Side-chain replacements in a minibinder against a GFA family protein

The target is a GFA family protein from a Gammaproteobacteria bacterium. Its site consists of several strands and the loops around them, with a mixture of hydrophobic and charged side chains. All structures and effects described here are predictions, and none rests on a binding measurement.

Target sequence: MNKLTGSCLCGAVTYKTTGLVLGFNVCHCDMCQKATGGPFGPFVRIKKTDFQFLTGEDVIQTYSSSPGVTRSFCKTCGSTLQWLRDDSDGLGFTAGTLDTPLDMKPTAQIFCGESQAWHQLRDDVEQFDLYPGAK

Starting binder, 81 residues: SKREDIREVMRLTRELIEKAKDDPDLQAQLKVVLELAELGLKGHDWEFQEGIWVVERLAAAYPDNPKLKELGQFMREVAAQ

The binder faces the site mainly with helices 2 and 3. Each trial alters the working design, the best one so far, and is compared with it. Replacements always refer to the binder.

Trial 1 makes the replacement E50D in helix 3, and the result is superior by the score. Both acids form a salt bridge with target R45 and rest against target L22, though the shorter aspartate does not keep the packing on R45. Binder L36 now reaches target L22, and binder L39 and E47 reach target D89, while binder W46 loses several contacts. A shorter acid may let the helices settle differently while preserving the charge pair. E50D enters the working design.

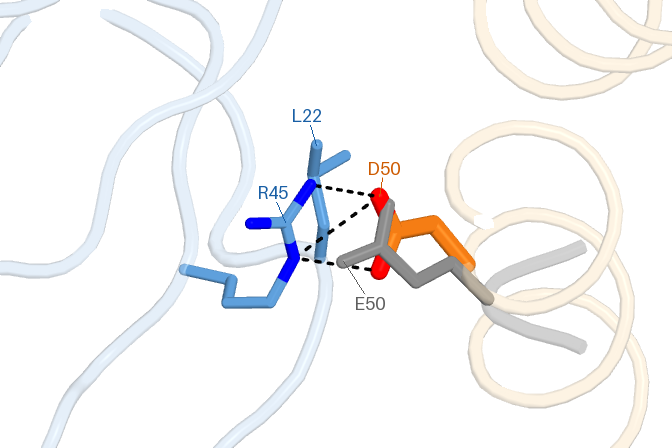
E50D beside target L22 and R45, with the old side chain in gray, the new one in orange and target residues in blue. In every panel, a dashed line is a polar contact in that particular model; a bond that most other predictions lack is treated as absent in the text.

Trial 2 combines D50E with E77R in helix 4. By the model, this design is less likely to bind. Glutamate still pairs with target R45, but the new contacts of binder L36, L39 and E47 disappear. Position 77 has no lasting contact with either side chain. This fits a preference for aspartate at 50, although E77R may contribute. Neither is kept.

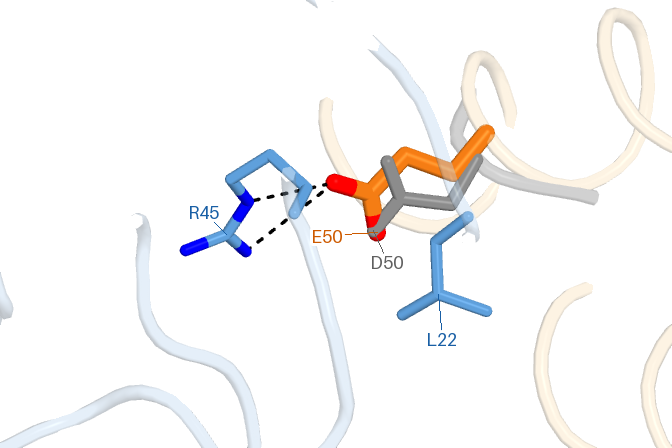
D50E with target L22 and R45.

Trial 3 pairs V32T in helix 2 with Q49W in helix 3, and the model rates binding as more likely. Threonine is about the size of valine and lies against target L20 as valine did. Glutamine 49 touched target P132, whereas tryptophan covers both P132 and F128, ring surfaces that suit a broad aromatic side chain. Binder W46 gains a hydrogen bond to target N25 and contact with I110, while binder E47 loses its backbone hydrogen bonds to target D89 and G90. The tryptophan is a plausible source of the gain, but it is not tested alone. Both are carried forward.

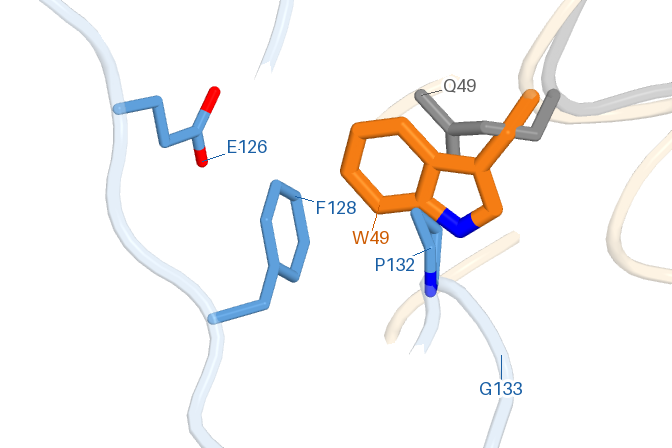
Q49W with target E126, F128, P132 and G133.

Trial 4, R57E in helix 3, is far inferior by the score. Arginine donates hydrogen bonds to the backbone of target V21 and L22 and lies along M104. Glutamate only grazes target T107. Backbone carbonyls need a donor, and a shorter, negative side chain cannot supply one, which probably explains the large loss. R57 stays.

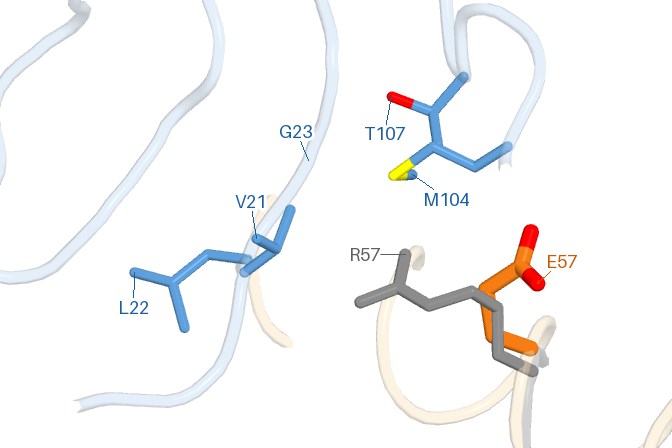
R57E with target V21, L22, G23, M104 and T107.

Trial 5 brings T13I in helix 1 and L36V in helix 2. The score finds the pair superior. Position 13 makes no sustained target contact before or after, and valine 36 only brushes target L22, where leucine was well seated. Binder E47 also loses its salt bridge to target R45, and binder K2 approaches the similarly charged target K135. These contacts do not explain the gain. Both replacements join the working design.

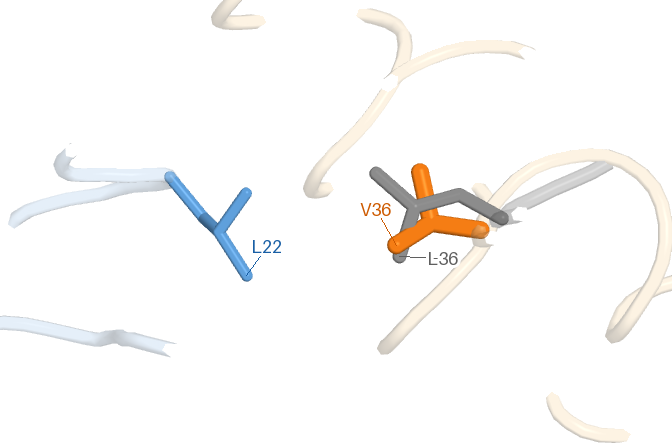
L36V with target L22.

Trial 6 tries V54Y in helix 3, which leaves the binder much less likely to bind, by the model. Valine sits against target L20 and L22. Tyrosine keeps L20 but trades L22 for V21, and binder W53 loses contact with target G23. The ring seems too bulky for a hydrophobic spot that a small branched side chain already fills. V54 remains.

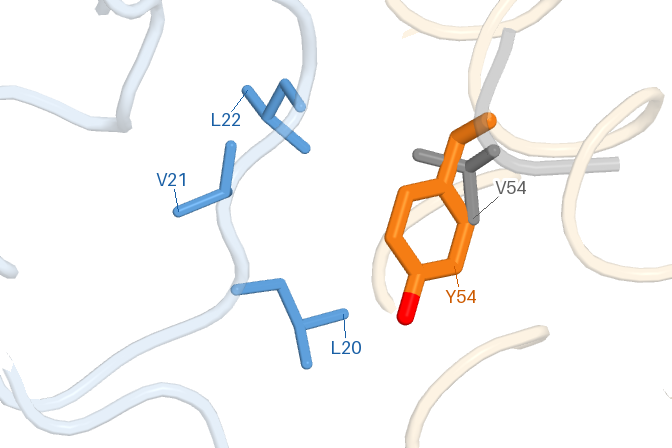
V54Y with target L20, V21 and L22.

Trial 7 makes E35F in helix 2 and E47S in helix 3. The score marks the design as greatly inferior. E35 formed a salt bridge with target K47, and phenylalanine merely lies against K47 and D89. Binder E47 paired with target R85 and hydrogen bonded to S88, which serine hardly reaches. Removing acids from beside two basic target residues is a likely cause, though the cost cannot be divided between them. Both are discarded.

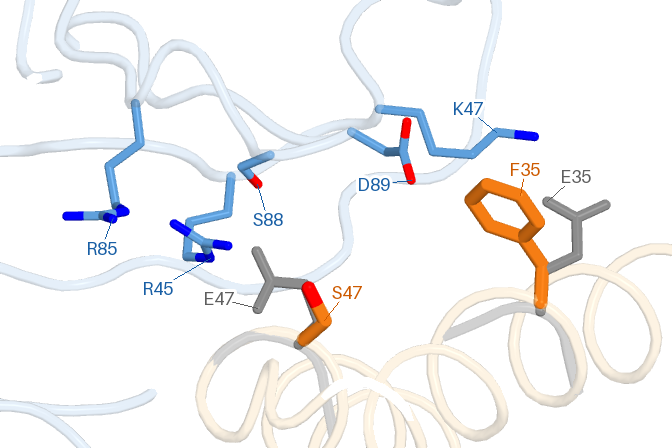
E35F and E47S with target R45, K47, R85, S88 and D89.

Trial 8 combines E35D with W46Y in helix 3, and binding becomes less likely in the model. Aspartate preserves the salt bridge to target K47. Tyrosine retains the hydrogen bond to target N25 and the contacts with R45 and Y131, but gives up those tryptophan made with W83, I110 and P132. The smaller ring appears to cover too little of this hydrophobic patch, although E35D may share the cost. The working design is unchanged.

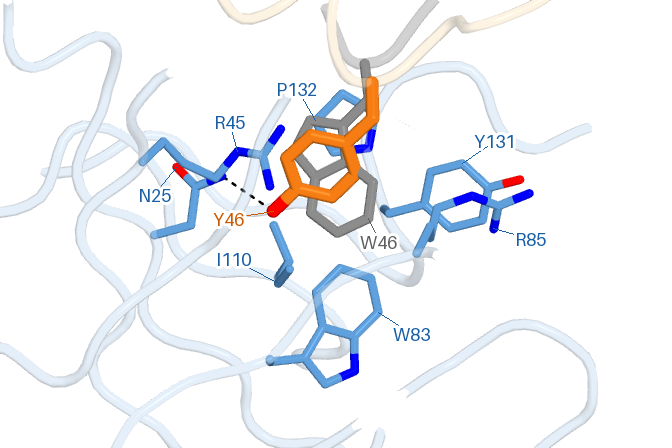
W46Y with target N25, R45, W83, R85, I110, Y131 and P132.

Trial 9 introduces E47L and V54W, giving a design that is far inferior by the score. The model cannot place the binder reliably, so the new contacts are unknown. Leucine cannot reproduce the polar bonds of E47 to target R85 and S88, and tryptophan is even larger than the tyrosine tried against target L20 and L22. Either could be responsible, and neither is adopted.

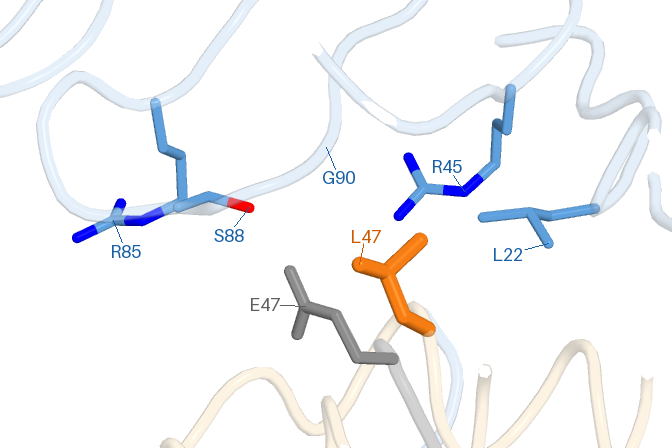
E47L with target L22, R45, R85, S88 and G90.

Trial 10 restores two starting residues with T32V and D50E. The model judges it less likely to bind. Position 32 touches target L20 either way. Glutamate 50 holds the salt bridge to target R45 but lacks the packing on it that aspartate has in the working design. Binder W46 also loses its hydrogen bond to target N25 and its contacts with R45 and W83. The longer acid may be unsettling its neighbour on the helix. T32 and D50 stay.

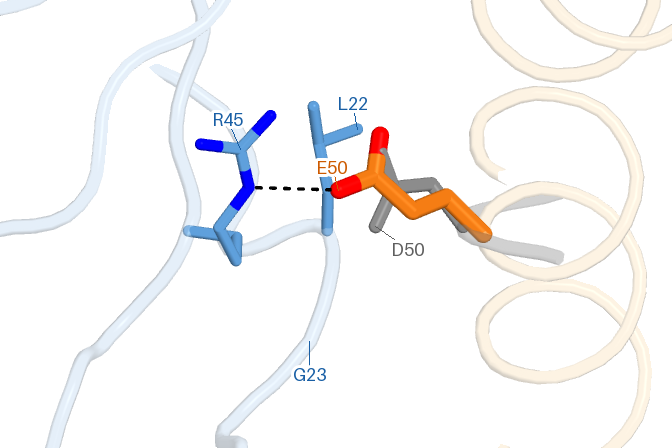
D50E with target L22, G23 and R45.

In trial 11, W49S together with Q81N at the binder's C-terminus scores as inferior. Serine still touches target P132 but cannot span to F128 as tryptophan did. The backbone hydrogen bond from position 81 to target K135 goes too, as does the one between binder W46 and target N25. This is consistent with a large ring being useful at 49, without isolating it. Both are set aside.

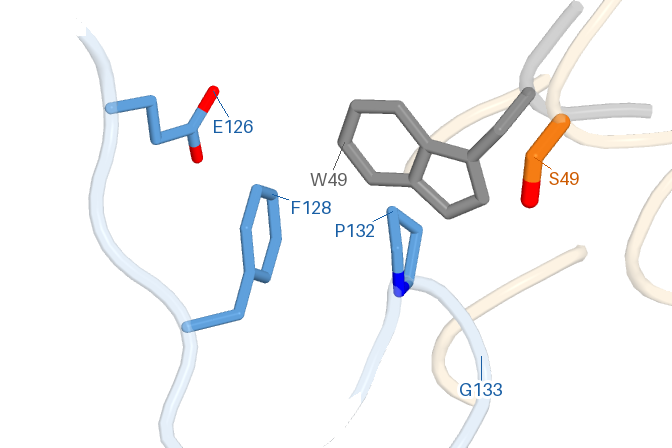
W49S with target E126, F128, P132 and G133.

Trial 12 changes helix 2 with E35A and L39M, and the modelled chance of binding falls. Alanine gives up the salt bridge to target K47 and makes no stable contact in its place. Methionine lies against target D89, which leucine only skimmed. A nonpolar contact with an acid is probably a poor exchange for a charge pair. E35 and L39 remain.

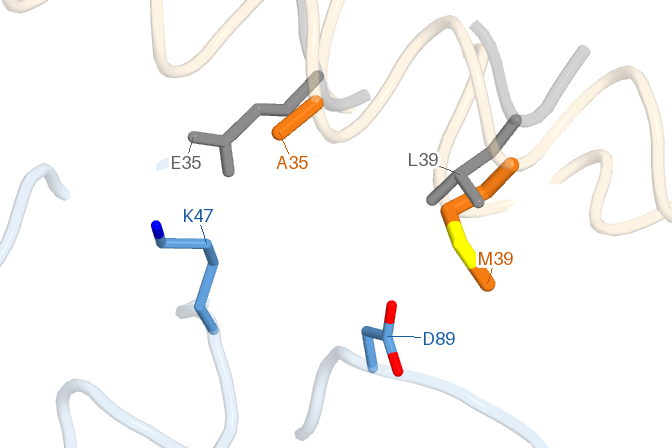
L39M and E35A with target K47 and D89.

Trial 13 makes D45Y and W53R, both in helix 3. By the score it is inferior by a wide margin. D45 touched target G133, while tyrosine finds no steady partner. W53 spread over target G23, N25, T107, A108 and P132. Arginine reaches only T107, lying against it and hydrogen bonding to its backbone. A narrow, flexible side chain seems unable to stand in for the flat ring over these small residues, though D45Y may add to the loss. Neither is carried forward.

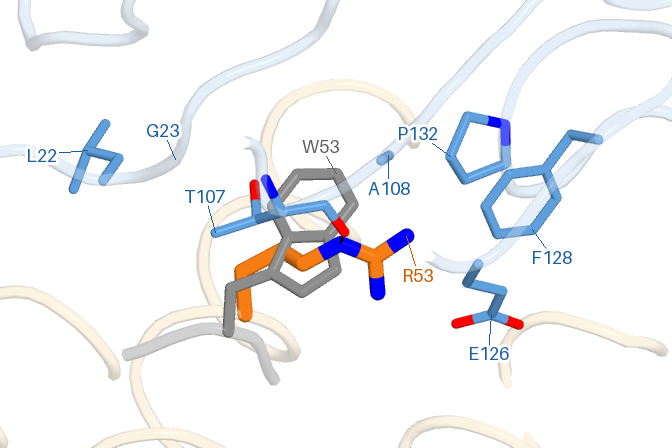
W53R with target L22, G23, T107, A108, E126, F128 and P132.

Trial 14 tests W46Q alone, and the binder is less likely to bind, by the model. Glutamine keeps contact with target Y131, but loses the hydrogen bond to N25 and the packing on R45, W83, I110 and P132. Taken with W46Y, this suggests that a donor group is not enough and that the position benefits from tryptophan's full surface. W46 is retained.

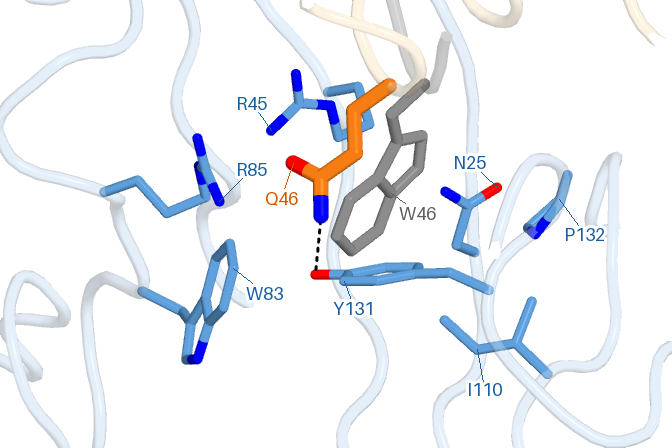
W46Q with target N25, R45, W83, R85, I110, Y131 and P132.

With D50I, trial 15 comes out far inferior by the score. Isoleucine lies against target L22 and R45 as aspartate did, but cannot form the salt bridge. Binder W46 still touches target N25, now without a hydrogen bond. Covering an arginine with a nonpolar group while removing its counter-charge is probably costly. D50 stays.

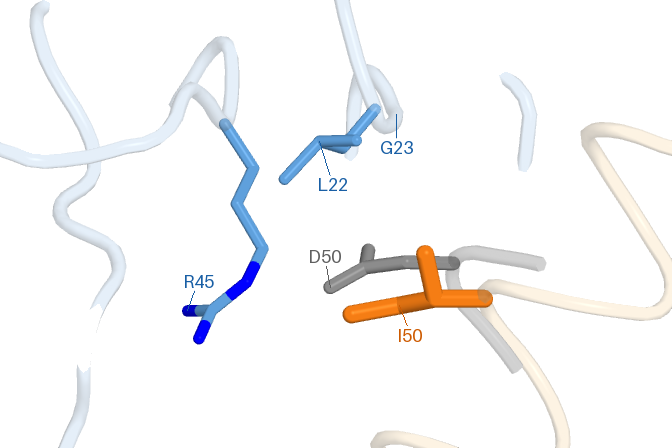
D50I with target L22, G23 and R45.

Trial 16 applies D50E by itself, and the model makes binding much less likely. Glutamate keeps the salt bridge to target R45 and the packing on L22 and R45, so its own contacts do not explain the loss. Nearby, binder W46 loses its hydrogen bond to target N25, and binder D45 leaves target G133. Aspartate has beaten glutamate in every comparison, which suggests that length matters as well as charge, perhaps through the seating of helix 3. D50 is kept.

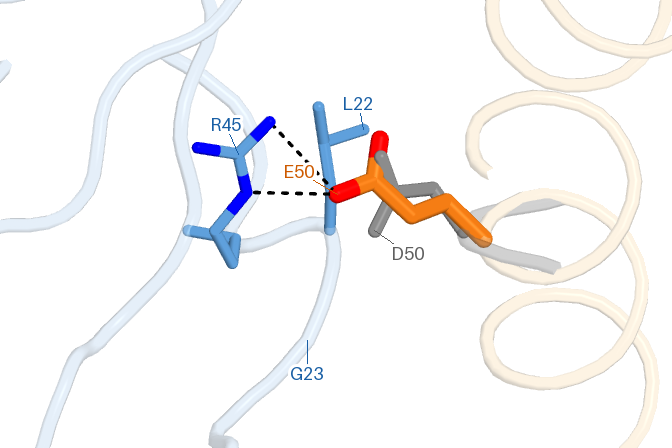
D50E with target L22, G23 and R45.

Trial 17 pairs E47D with R76V in helix 4, and the outcome is greatly inferior by the score. Aspartate 47 hydrogen bonds to target S88 and the D89 backbone, but lacks glutamate's salt bridge to R85. Valine 76 loses arginine's salt bridge to target E126. Binder W49 also slips off target F128. Position 47 may need the longer reach of glutamate, but the two lost charge pairs cannot be weighed separately. Both replacements are dropped.

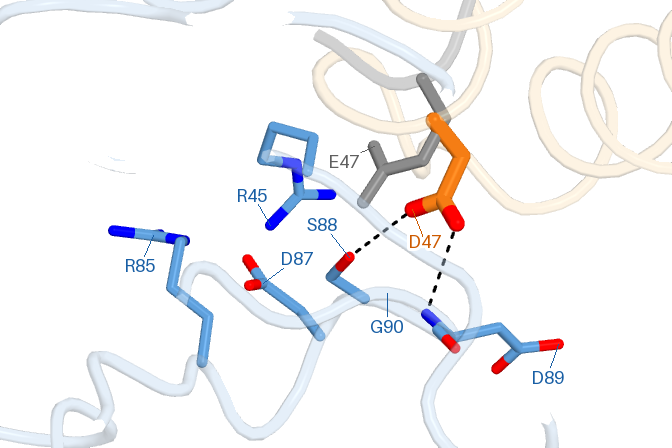
E47D with target R45, R85, D87, S88, D89 and G90.

Trial 18 makes E35T and W53Y. According to the model, this design is far less likely to bind. Threonine loses the salt bridge to target K47. Tyrosine retains only target T107 from the broad footprint of W53, and binder W46 loses its hydrogen bond to target N25. As with W53R, the narrower coverage is a likely cause, but the accompanying replacement leaves its share uncertain. Neither is kept.

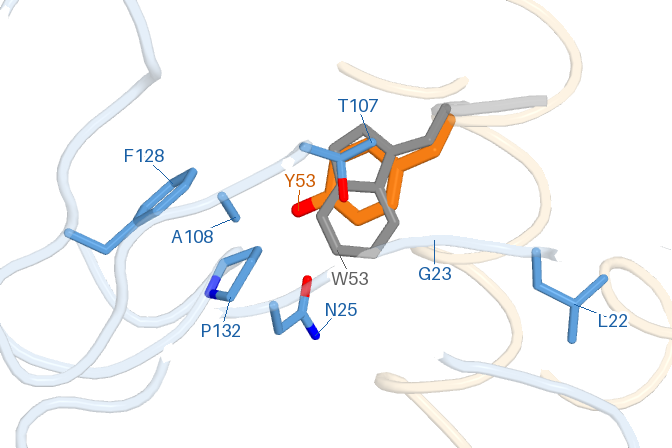
W53Y with target L22, G23, N25, T107, A108, F128 and P132.

The best design overall is the one from trial 5, carrying T13I, V32T, L36V, Q49W and E50D. It is far superior to the start by the score, and its interface is predicted with confidence.

Final binder: SKREDIREVMRLIRELIEKAKDDPDLQAQLKTVLEVAELGLKGHDWEFWDGIWVVERLAAAYPDNPKLKELGQFMREVAAQ

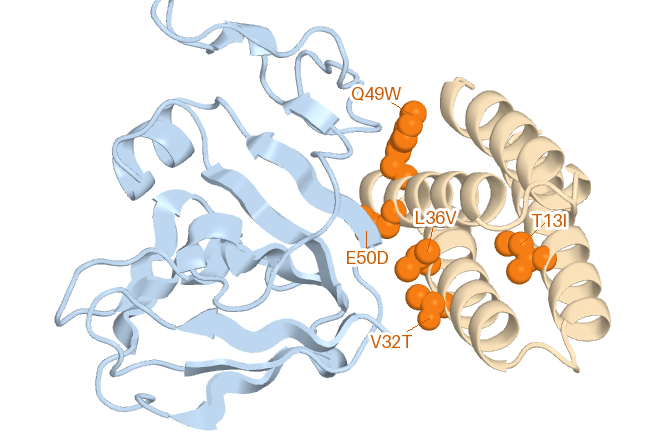
The whole final complex, with the target in pale blue, the binder in pale orange and side chains that differ from the start as orange spheres.

For this target, the predictions favor an interface carried by helix 3, with broad aromatic side chains. Binder W46 covers target W83, I110, Y131 and P132 and hydrogen bonds to N25, W49 spans target F128 and P132, and W53 lies over target G23, N25, T107 and A108. They also favor a short acid at 50 against target R45, a small hydrophobic residue at 54 against target L20 and L22, and arginine at 57 donating to the backbone of target V21 and L22. Around these, the preferred design pairs binder E35 with target K47, binder E47 with target R85, and binder R76 with target E126. Single replacements support the choices at 46, 50, 54 and 57, while the others rest on paired changes.

The predictions argue against shrinking the tryptophans, lengthening or neutralizing D50, putting a bulky ring at 54, reversing the charge at 57, or giving up the surrounding salt bridges for nonpolar contacts.